Minibinder design against a cyanobacterial polyketide cyclase/dehydrase

The target is a polyketide cyclase/dehydrase from Cyanobacteriota, possibly one domain of a larger protein. Its site combines a largely hydrophobic helical surface with an adjacent loop, and the binder is a helical protein of 63 residues. All structures and binding effects described here come from prediction, not from laboratory tests.

Target sequence: MILNFSFKFIARKEKISCQFSLYKTYRVLSNAPVDVLWEKLINLGDVSWNPLLDHTNAPQGLRAKPGLIYQAVTRLMPIPIRVFVEKVNPGEFLSLRVLAIPGLENRVTYQVESTLIGTYVSCSITLRGWLSPFLWWMIRPYASQVVRKLAQSAESAQQVS

Starting binder: MDEFFKKLFKIFSRELIKTQRKKGMSYEEIYEKQKKFLIEEANDEEKLELFKEVLEEVKREDQ

Predicted structure:
């Protein structure tokens, strides 16, 4: 049945043009200040915290700005994917779109929010299109780790005063 | 396991192996790196077995 599930999604899409879509949100509470988490998140030149990425072509120090397009290389795919910085609300929200694959729309959003008990970090993944079940099958084991590793990286980078 | 998903995964794996070979990595180094990623982070033995199969195919072609 699992194998037929994936084939059914593809066949349904072709017949009725219905798209499979998935929306998942992961959230962690970090002891790191919101500013530290934010700086890690928007540093496009250093994605070592992200378990799915190997590197990007962004120069060191390049910060995410709306309209930027950069290339990212994952550990799963040898071909660079193009990433578009869709929206940046400093210290609050970052939205990224993955460009380039027919049959797949992929948006990743991050939110950071300072509270009395720490800083919440959220990552939301939106997948649409007939290839989205395949991409989810590829990334599902790592998806919850993205925000955890971001938080861990920021916590390690904190300065003790 | 969807045969279409396996086929796509093998296509991506083949290109990954060829890219890493061009960068100078040995077949053993490529395997160990991918094993760490697939097992330690995900415990995904099925994908590792598929990757190993593709690695052996590429080795035969490179004779």
């Amino acid at each position: 049945m699992i194998l037929n599930f994936s084939f059914k999604f593809i066949a349904r899409k072709e017949k009725i043009s219905c798209q499979f879509s998935l929306y998942k949100t992961y959230r962690v509470l970090s002891n790191a200040p919101v500013d530290v988490l934010w700086e890690k998140l928007i540093n496009l030149g250093d994605v070592s915290w992200n378990p799915l990425l190997d590197h990007t072509n962004a120069p060191q120090g390049l910060r995410a700005k709306p309209g930027l397009i950069y290339q990212a290389v994952t550990r799963l795919m040898p071909i660079p994917i193009r990433v578009f910085v869709e929206k940046v609300n400093p210290g609050e929200f970052l939205s990224l779109r993955v460009l380039a694959i027919p049959g797949l729309e992929n948006r990743v959003t991050y939110q950071v929010e300072s509270t009395l008990i720490g800083t919440y970090v959220s990552c939301s993944i939106t997948l649409r299109g007939w290839l989205s079940p395949f991409l989810w099958w590829m990334i599902r084991p790592y998806a919850s780790q993205v925000v955890r590793k971001l938080a861990q990286s920021a916590e390690s980078a904190q300065q003790v005063s | 396991m969807d045969e279409f998903f396996k086929k796509l995964f093998k296509i991506f794996s083949r290109e990954l192996i060829k890219t890493q070979r061009k960068k100078g990595m040995s077949y053993e180094e490529i395997y160990e790196k991918q094993k760490k990623f697939l097992i330690e982070e995900a415990n995904d033995e099925e994908k590792l077995e598929l990757f190993k199969e593709v690695l052996e195919e590429v080795k035969r072609e490179d004779q």

At the start, the binder's first helix lies against target Phe134, Trp137 and Met138 and reaches the loop at Met77 and Pro78. Its second helix meets target Arg75, Leu76 and Tyr142, and its third meets Trp137 and Met138. Each variant is built on the best design so far, the incumbent. Substitutions always refer to the binder.

In the variant combining Phe5 to His and Ala42 to Gly, predicted binding is far weaker than in the incumbent. No reliable pose emerges. Phe5 had rested on target Pro133, Phe134 and Trp137, and Ala42 on target Pro141 and Tyr142. Both substitutions reduce hydrophobic surface, so either could be responsible.

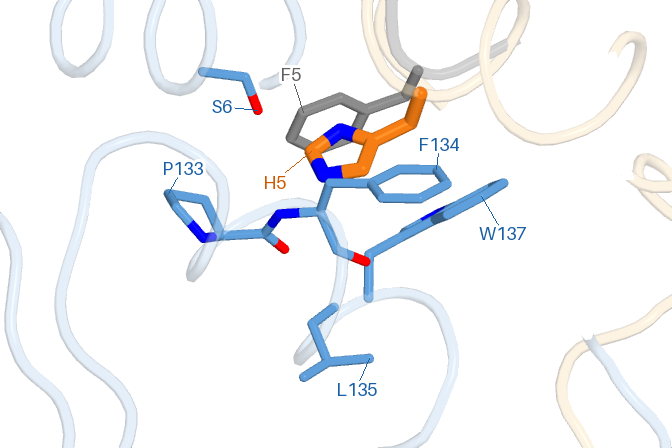
Phe5 to His, overlaid on the earlier pose near target Pro133, Phe134 and Trp137, with the old side chain gray, the new one orange and target residues blue. Dashes in these pictures mark polar contacts in a single prediction; the text follows the consensus of the predictions, so the two can differ.

In simulations, the variant with Leu8 to His, Leu16 to Phe, Ala42 to Glu and Lys47 to Met is predicted to bind far less favorably than the incumbent. Its placement is uncertain. The original residues contact target Phe134, Pro78, the Pro141/Tyr142 pair and the Trp137/Met138 pair, respectively. With all four patches changed, no single cause stands out.

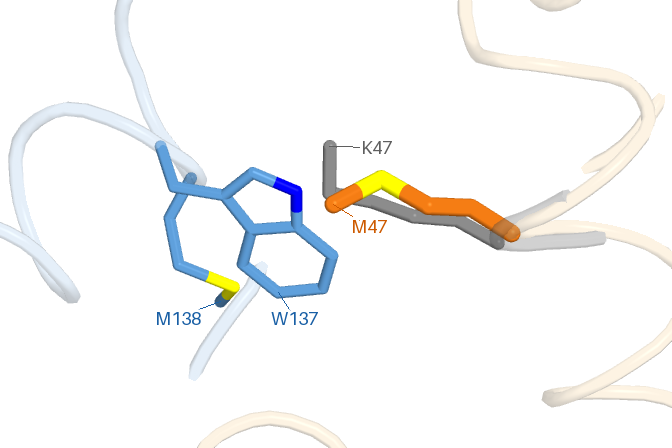
Lys47 to Met, overlaid on the earlier pose beside target Trp137 and Met138.

The modeled complex suggests that Phe12 to Leu tightens binding, and this variant becomes the incumbent. Both side chains sit in the first helix against target Met77 and Phe134. Leucine keeps the contact hydrophobic with less bulk, but the unchanged partners do not explain the gain.

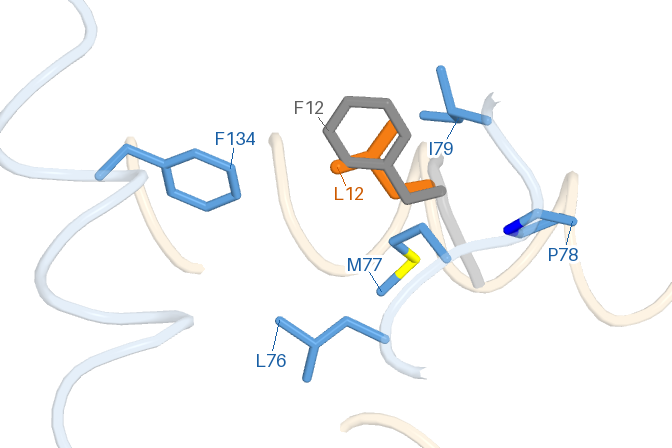
Phe12 to Leu, with target Met77, Phe134 and nearby loop residues.

With Asp2 to Arg, Glu3 to Lys, Phe4 to Ile and Lys47 to Tyr, computed binding is far weaker. The model cannot place the binder with confidence. The first three positions had little or no target contact, whereas Lys47 donated a hydrogen bond to the backbone of target Trp137. That makes Lys47 a suspect, though the two charge reversals may also matter.

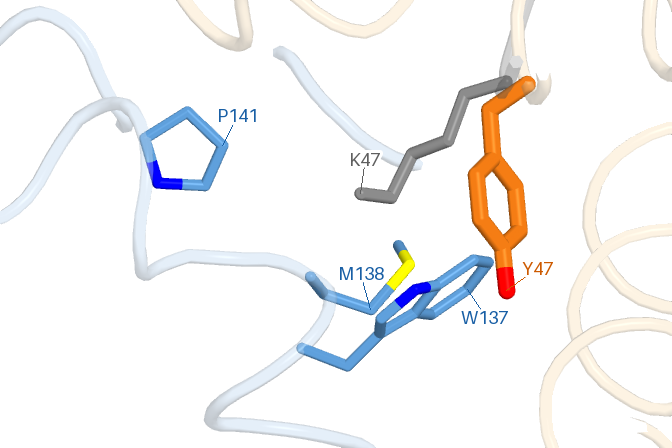
Lys47 to Tyr, overlaid on the earlier pose near target Trp137, Met138 and Pro141.

The variant with Leu8 to Met and Gln34 to Arg is predicted to bind more favorably than the incumbent, and both substitutions carry forward. Met8 keeps the contact with target Phe134. In the second helix, Gln34 only grazed target Arg75 in the incumbent, while Arg34 hydrogen-bonds to its backbone. A long donor plausibly suits the loop's exposed carbonyls, but neither substitution is tested alone.

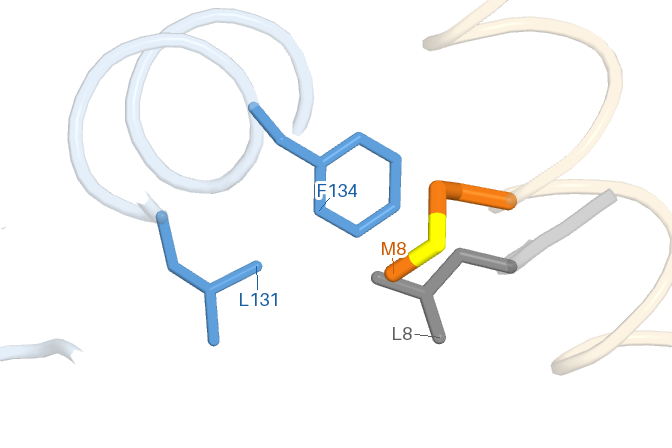
Leu8 to Met, beside target Leu131 and Phe134.

Modeling suggests that Ala42 to Gly by itself greatly loosens binding. No dependable pose remains. Glycine removes the methyl group that fits against target Pro141 and Tyr142, and it also tends to destabilize helices. This substitution could therefore account for the first variant's result without any effect from His5.

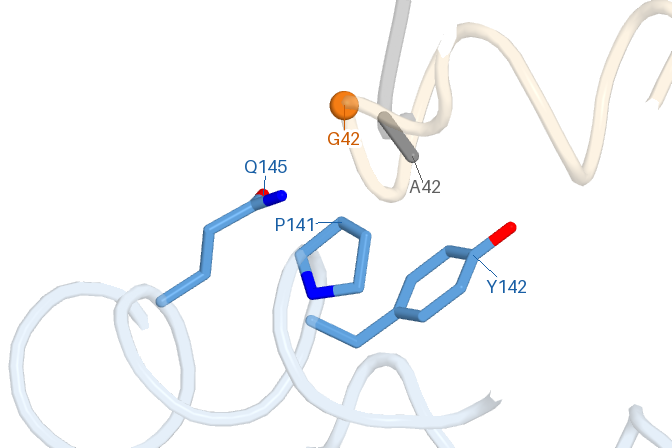
Ala42 to Gly, overlaid on the earlier pose near target Pro141, Tyr142 and Gln145.

In the Gln20 to Tyr variant, predicted binding is stronger, making it the new incumbent. Glutamine in the first helix hardly reached target Pro78, whereas tyrosine lies against it. Aromatic rings pair well with proline, which probably contributes. Binder Arg34 also gains a hydrogen bond to the backbone of target Leu76.

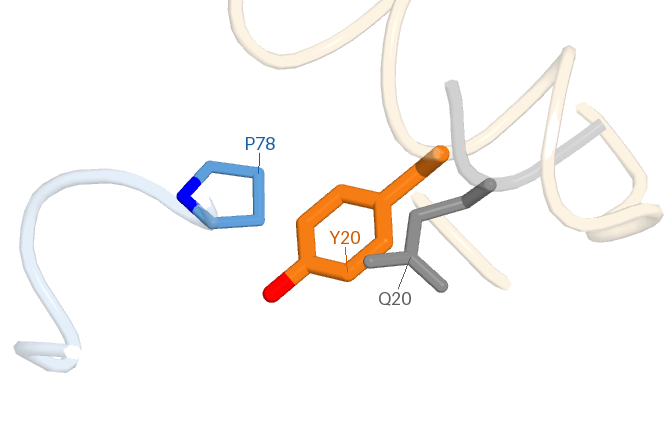
Gln20 to Tyr, beside target Pro78.

In simulations, combining Asp2 to Asn, Phe5 to Leu, Leu12 to Phe and Leu16 to Ala gives more favorable predicted binding, and all four carry forward. The restored Phe12 reaches target Leu76 and Met138 as well as Met77 and Phe134, and binder Arg34 now also leans on Leu76. The other positions give up contacts: Asn2 loses a salt bridge to target Lys15, Leu5 loses Pro133, and Ala16 keeps Met77 but loses Pro78. A smaller residue at 16 may let the ring at 12 settle better, which would reconcile this with the earlier gain from Leu12, but the effects cannot be separated.

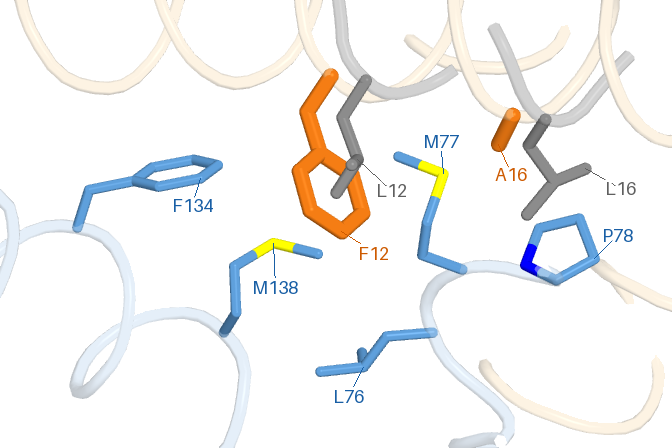
Leu12 to Phe and Leu16 to Ala, with target Leu76, Met77, Pro78, Phe134 and Met138.

The modeled complex suggests that Glu15 to Ile leaves binding about the same, so the incumbent stays. Both residues touch target Met77 from the first helix. Glutamate's methylene groups may already supply what this contact needs.

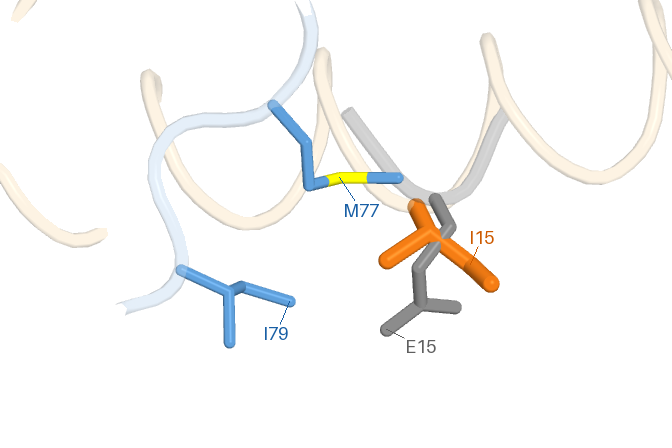
Glu15 to Ile, near target Met77 and Ile79.

With Leu5 to Tyr, Tyr20 to Ile, Ala42 to Met and Lys47 to Val, binding is predicted to be far weaker. No trustworthy pose is found. The variant removes the ring on target Pro78 and the hydrogen bond donor at Trp137, while adding bulk near Phe134 and Pro141. Any of these could contribute.

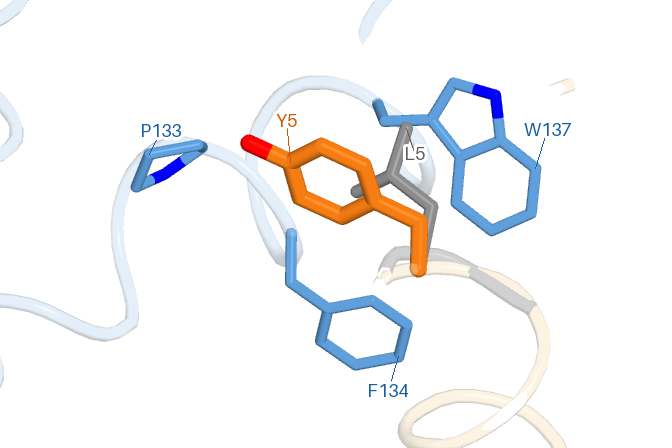
Leu5 to Tyr, overlaid on the earlier pose near target Pro133, Phe134 and Trp137.

The Leu5 to Met variant is computed to bind about as favorably as the incumbent and is not retained. Methionine keeps target Phe134 and Trp137 and adds Pro133, while binder Lys33 gains a salt bridge to target Asp54. The extra contacts bring no clear benefit, suggesting that either hydrophobic side chain serves.

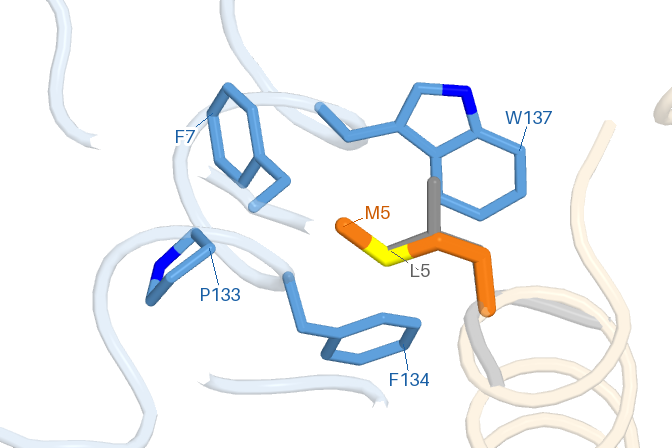
Leu5 to Met, with the old binder overlaid on the new pose near target Pro133, Phe134 and Trp137.

Modeling suggests that Ala16 to Pro loosens binding. Proline touches target Pro78 as well as Met77, but binder Arg34 no longer rests against target Leu76. Lacking a backbone NH, proline may distort the first helix enough to outweigh its added contact.

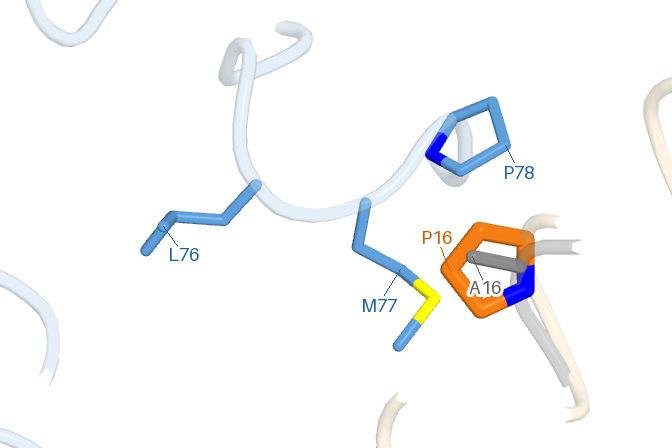
Ala16 to Pro, with the old binder overlaid on the new pose beside target Leu76, Met77 and Pro78.

In the Leu38 to Ala variant, computed binding is weaker. Either residue only brushes target Tyr142, yet contacts shift elsewhere. Binder Arg34 loses its hydrogen bond to Arg75 and its packing against Leu76, and binder Glu15 leaves Met77. New contacts, from binder Lys33 to target Asp54 and from binder Glu41 to target Pro51 and Arg75, do not compensate. Leu38 may help hold the binder's helices in position.

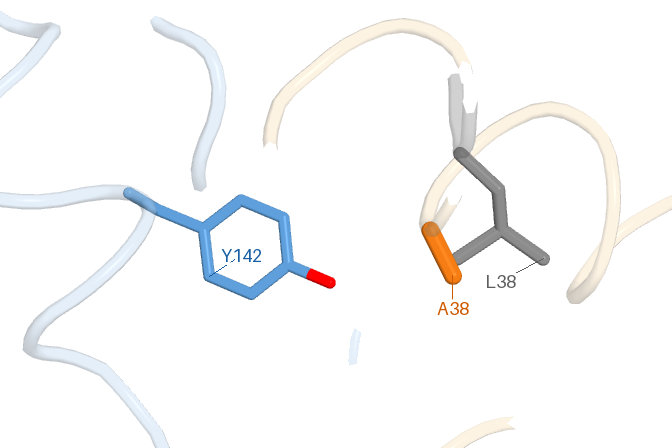
Leu38 to Ala, beside target Tyr142.

In simulations, the Phe9 to Arg variant is predicted to bind far less favorably. It has no convincing pose. Phe9 sits in the first helix against target Trp137 and Met138, and arginine would probably bury a charge on that nonpolar surface.

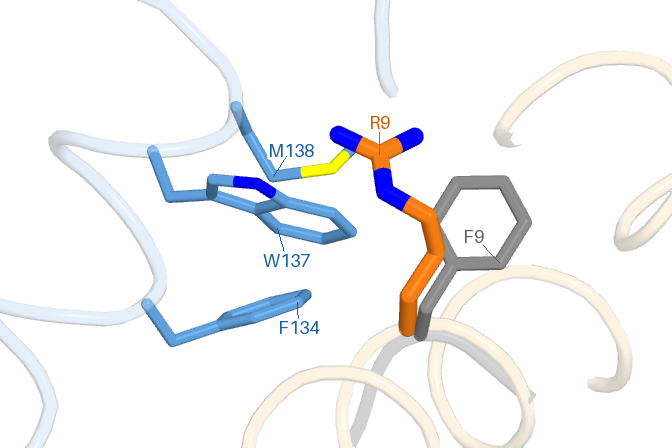
Phe9 to Arg, overlaid on the earlier pose near target Phe134, Trp137 and Met138.

The modeled complex suggests that Tyr20 to Lys with Glu41 to Asn greatly loosens binding. Lys20 scarcely reaches target Pro78. Asn41 still touches target Tyr142, but the salt bridge to Lys149 and the hydrogen bond from the binder's backbone to Gln145 are gone. The first helix also shifts its contacts: Phe12 loses target Leu76 and Met138, Met1 trades Trp137 for Pro133, and Ala16 gains Pro78. Both substitutions remove plausible anchors, and their shares are unknown.

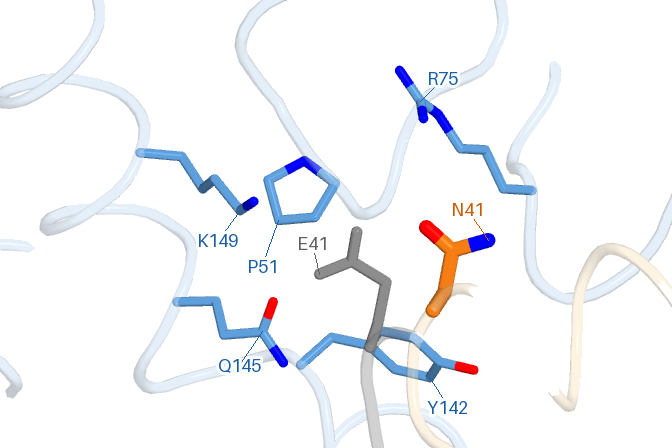
Glu41 to Asn, with target Arg75, Tyr142, Gln145 and Lys149.

In the Lys47 to Ile variant, predicted binding is far weaker. Isoleucine in the third helix still touches target Trp137 but loses Met138 and the hydrogen bond to the Trp137 backbone. Binder Glu15 also loses target Met77. Lysine seems to fit because it offers both a long nonpolar stem and a terminal donor, consistent with the poor predictions for every variant that replaces it.

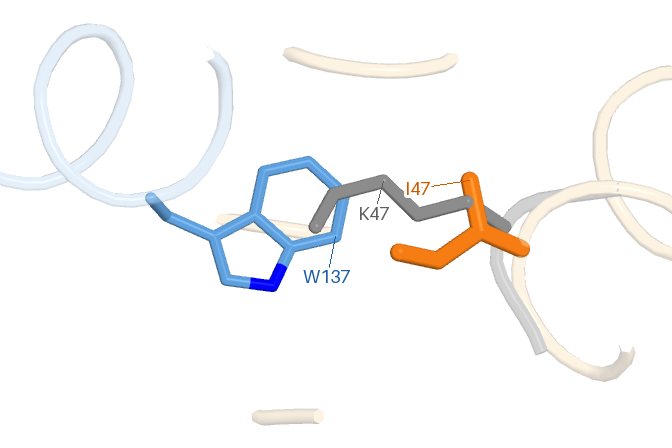
Lys47 to Ile, with the old binder overlaid on the new pose beside target Trp137.

The best design overall is the last incumbent, which has a confidently modeled interface and is predicted to bind far better than the start. It carries Asp2 to Asn, Phe5 to Leu, Leu8 to Met, Leu16 to Ala, Gln20 to Tyr and Gln34 to Arg.

Final binder: MNEFLKKMFKIFSREAIKTYRKKGMSYEEIYEKRKKFLIEEANDEEKLELFKEVLEEVKREDQ

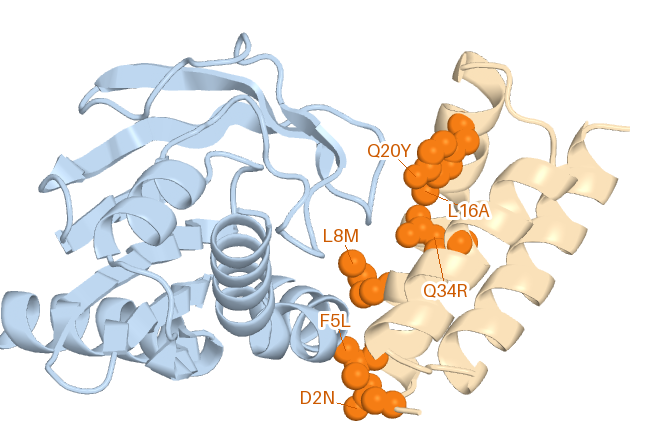
The final complex, with the target pale blue, the binder pale orange and side chains that differ from the start as orange spheres.

The predictions favor a hydrophobic first helix across target Met77, Phe134, Trp137 and Met138: Leu or Met at binder position 5, a nonpolar residue at 8, Phe at 9, and Phe or Leu at 12 depending on its neighbors. Position 15 accepts Glu or Ile. At the target loop, they favor Tyr20 on Pro78 and, less certainly, Arg34 bonding to the backbone. Binder Phe37, never varied, spans that loop and target Tyr142. The rest of the interface appears to need Ala42 against target Pro141 and Tyr142, Lys47 at the Trp137 backbone, a supporting Leu38, and possibly Glu41 opposite target Lys149. The models argue against arginine at 9, proline at 16, alanine at 38, glycine at 42 and a purely hydrophobic side chain at 47.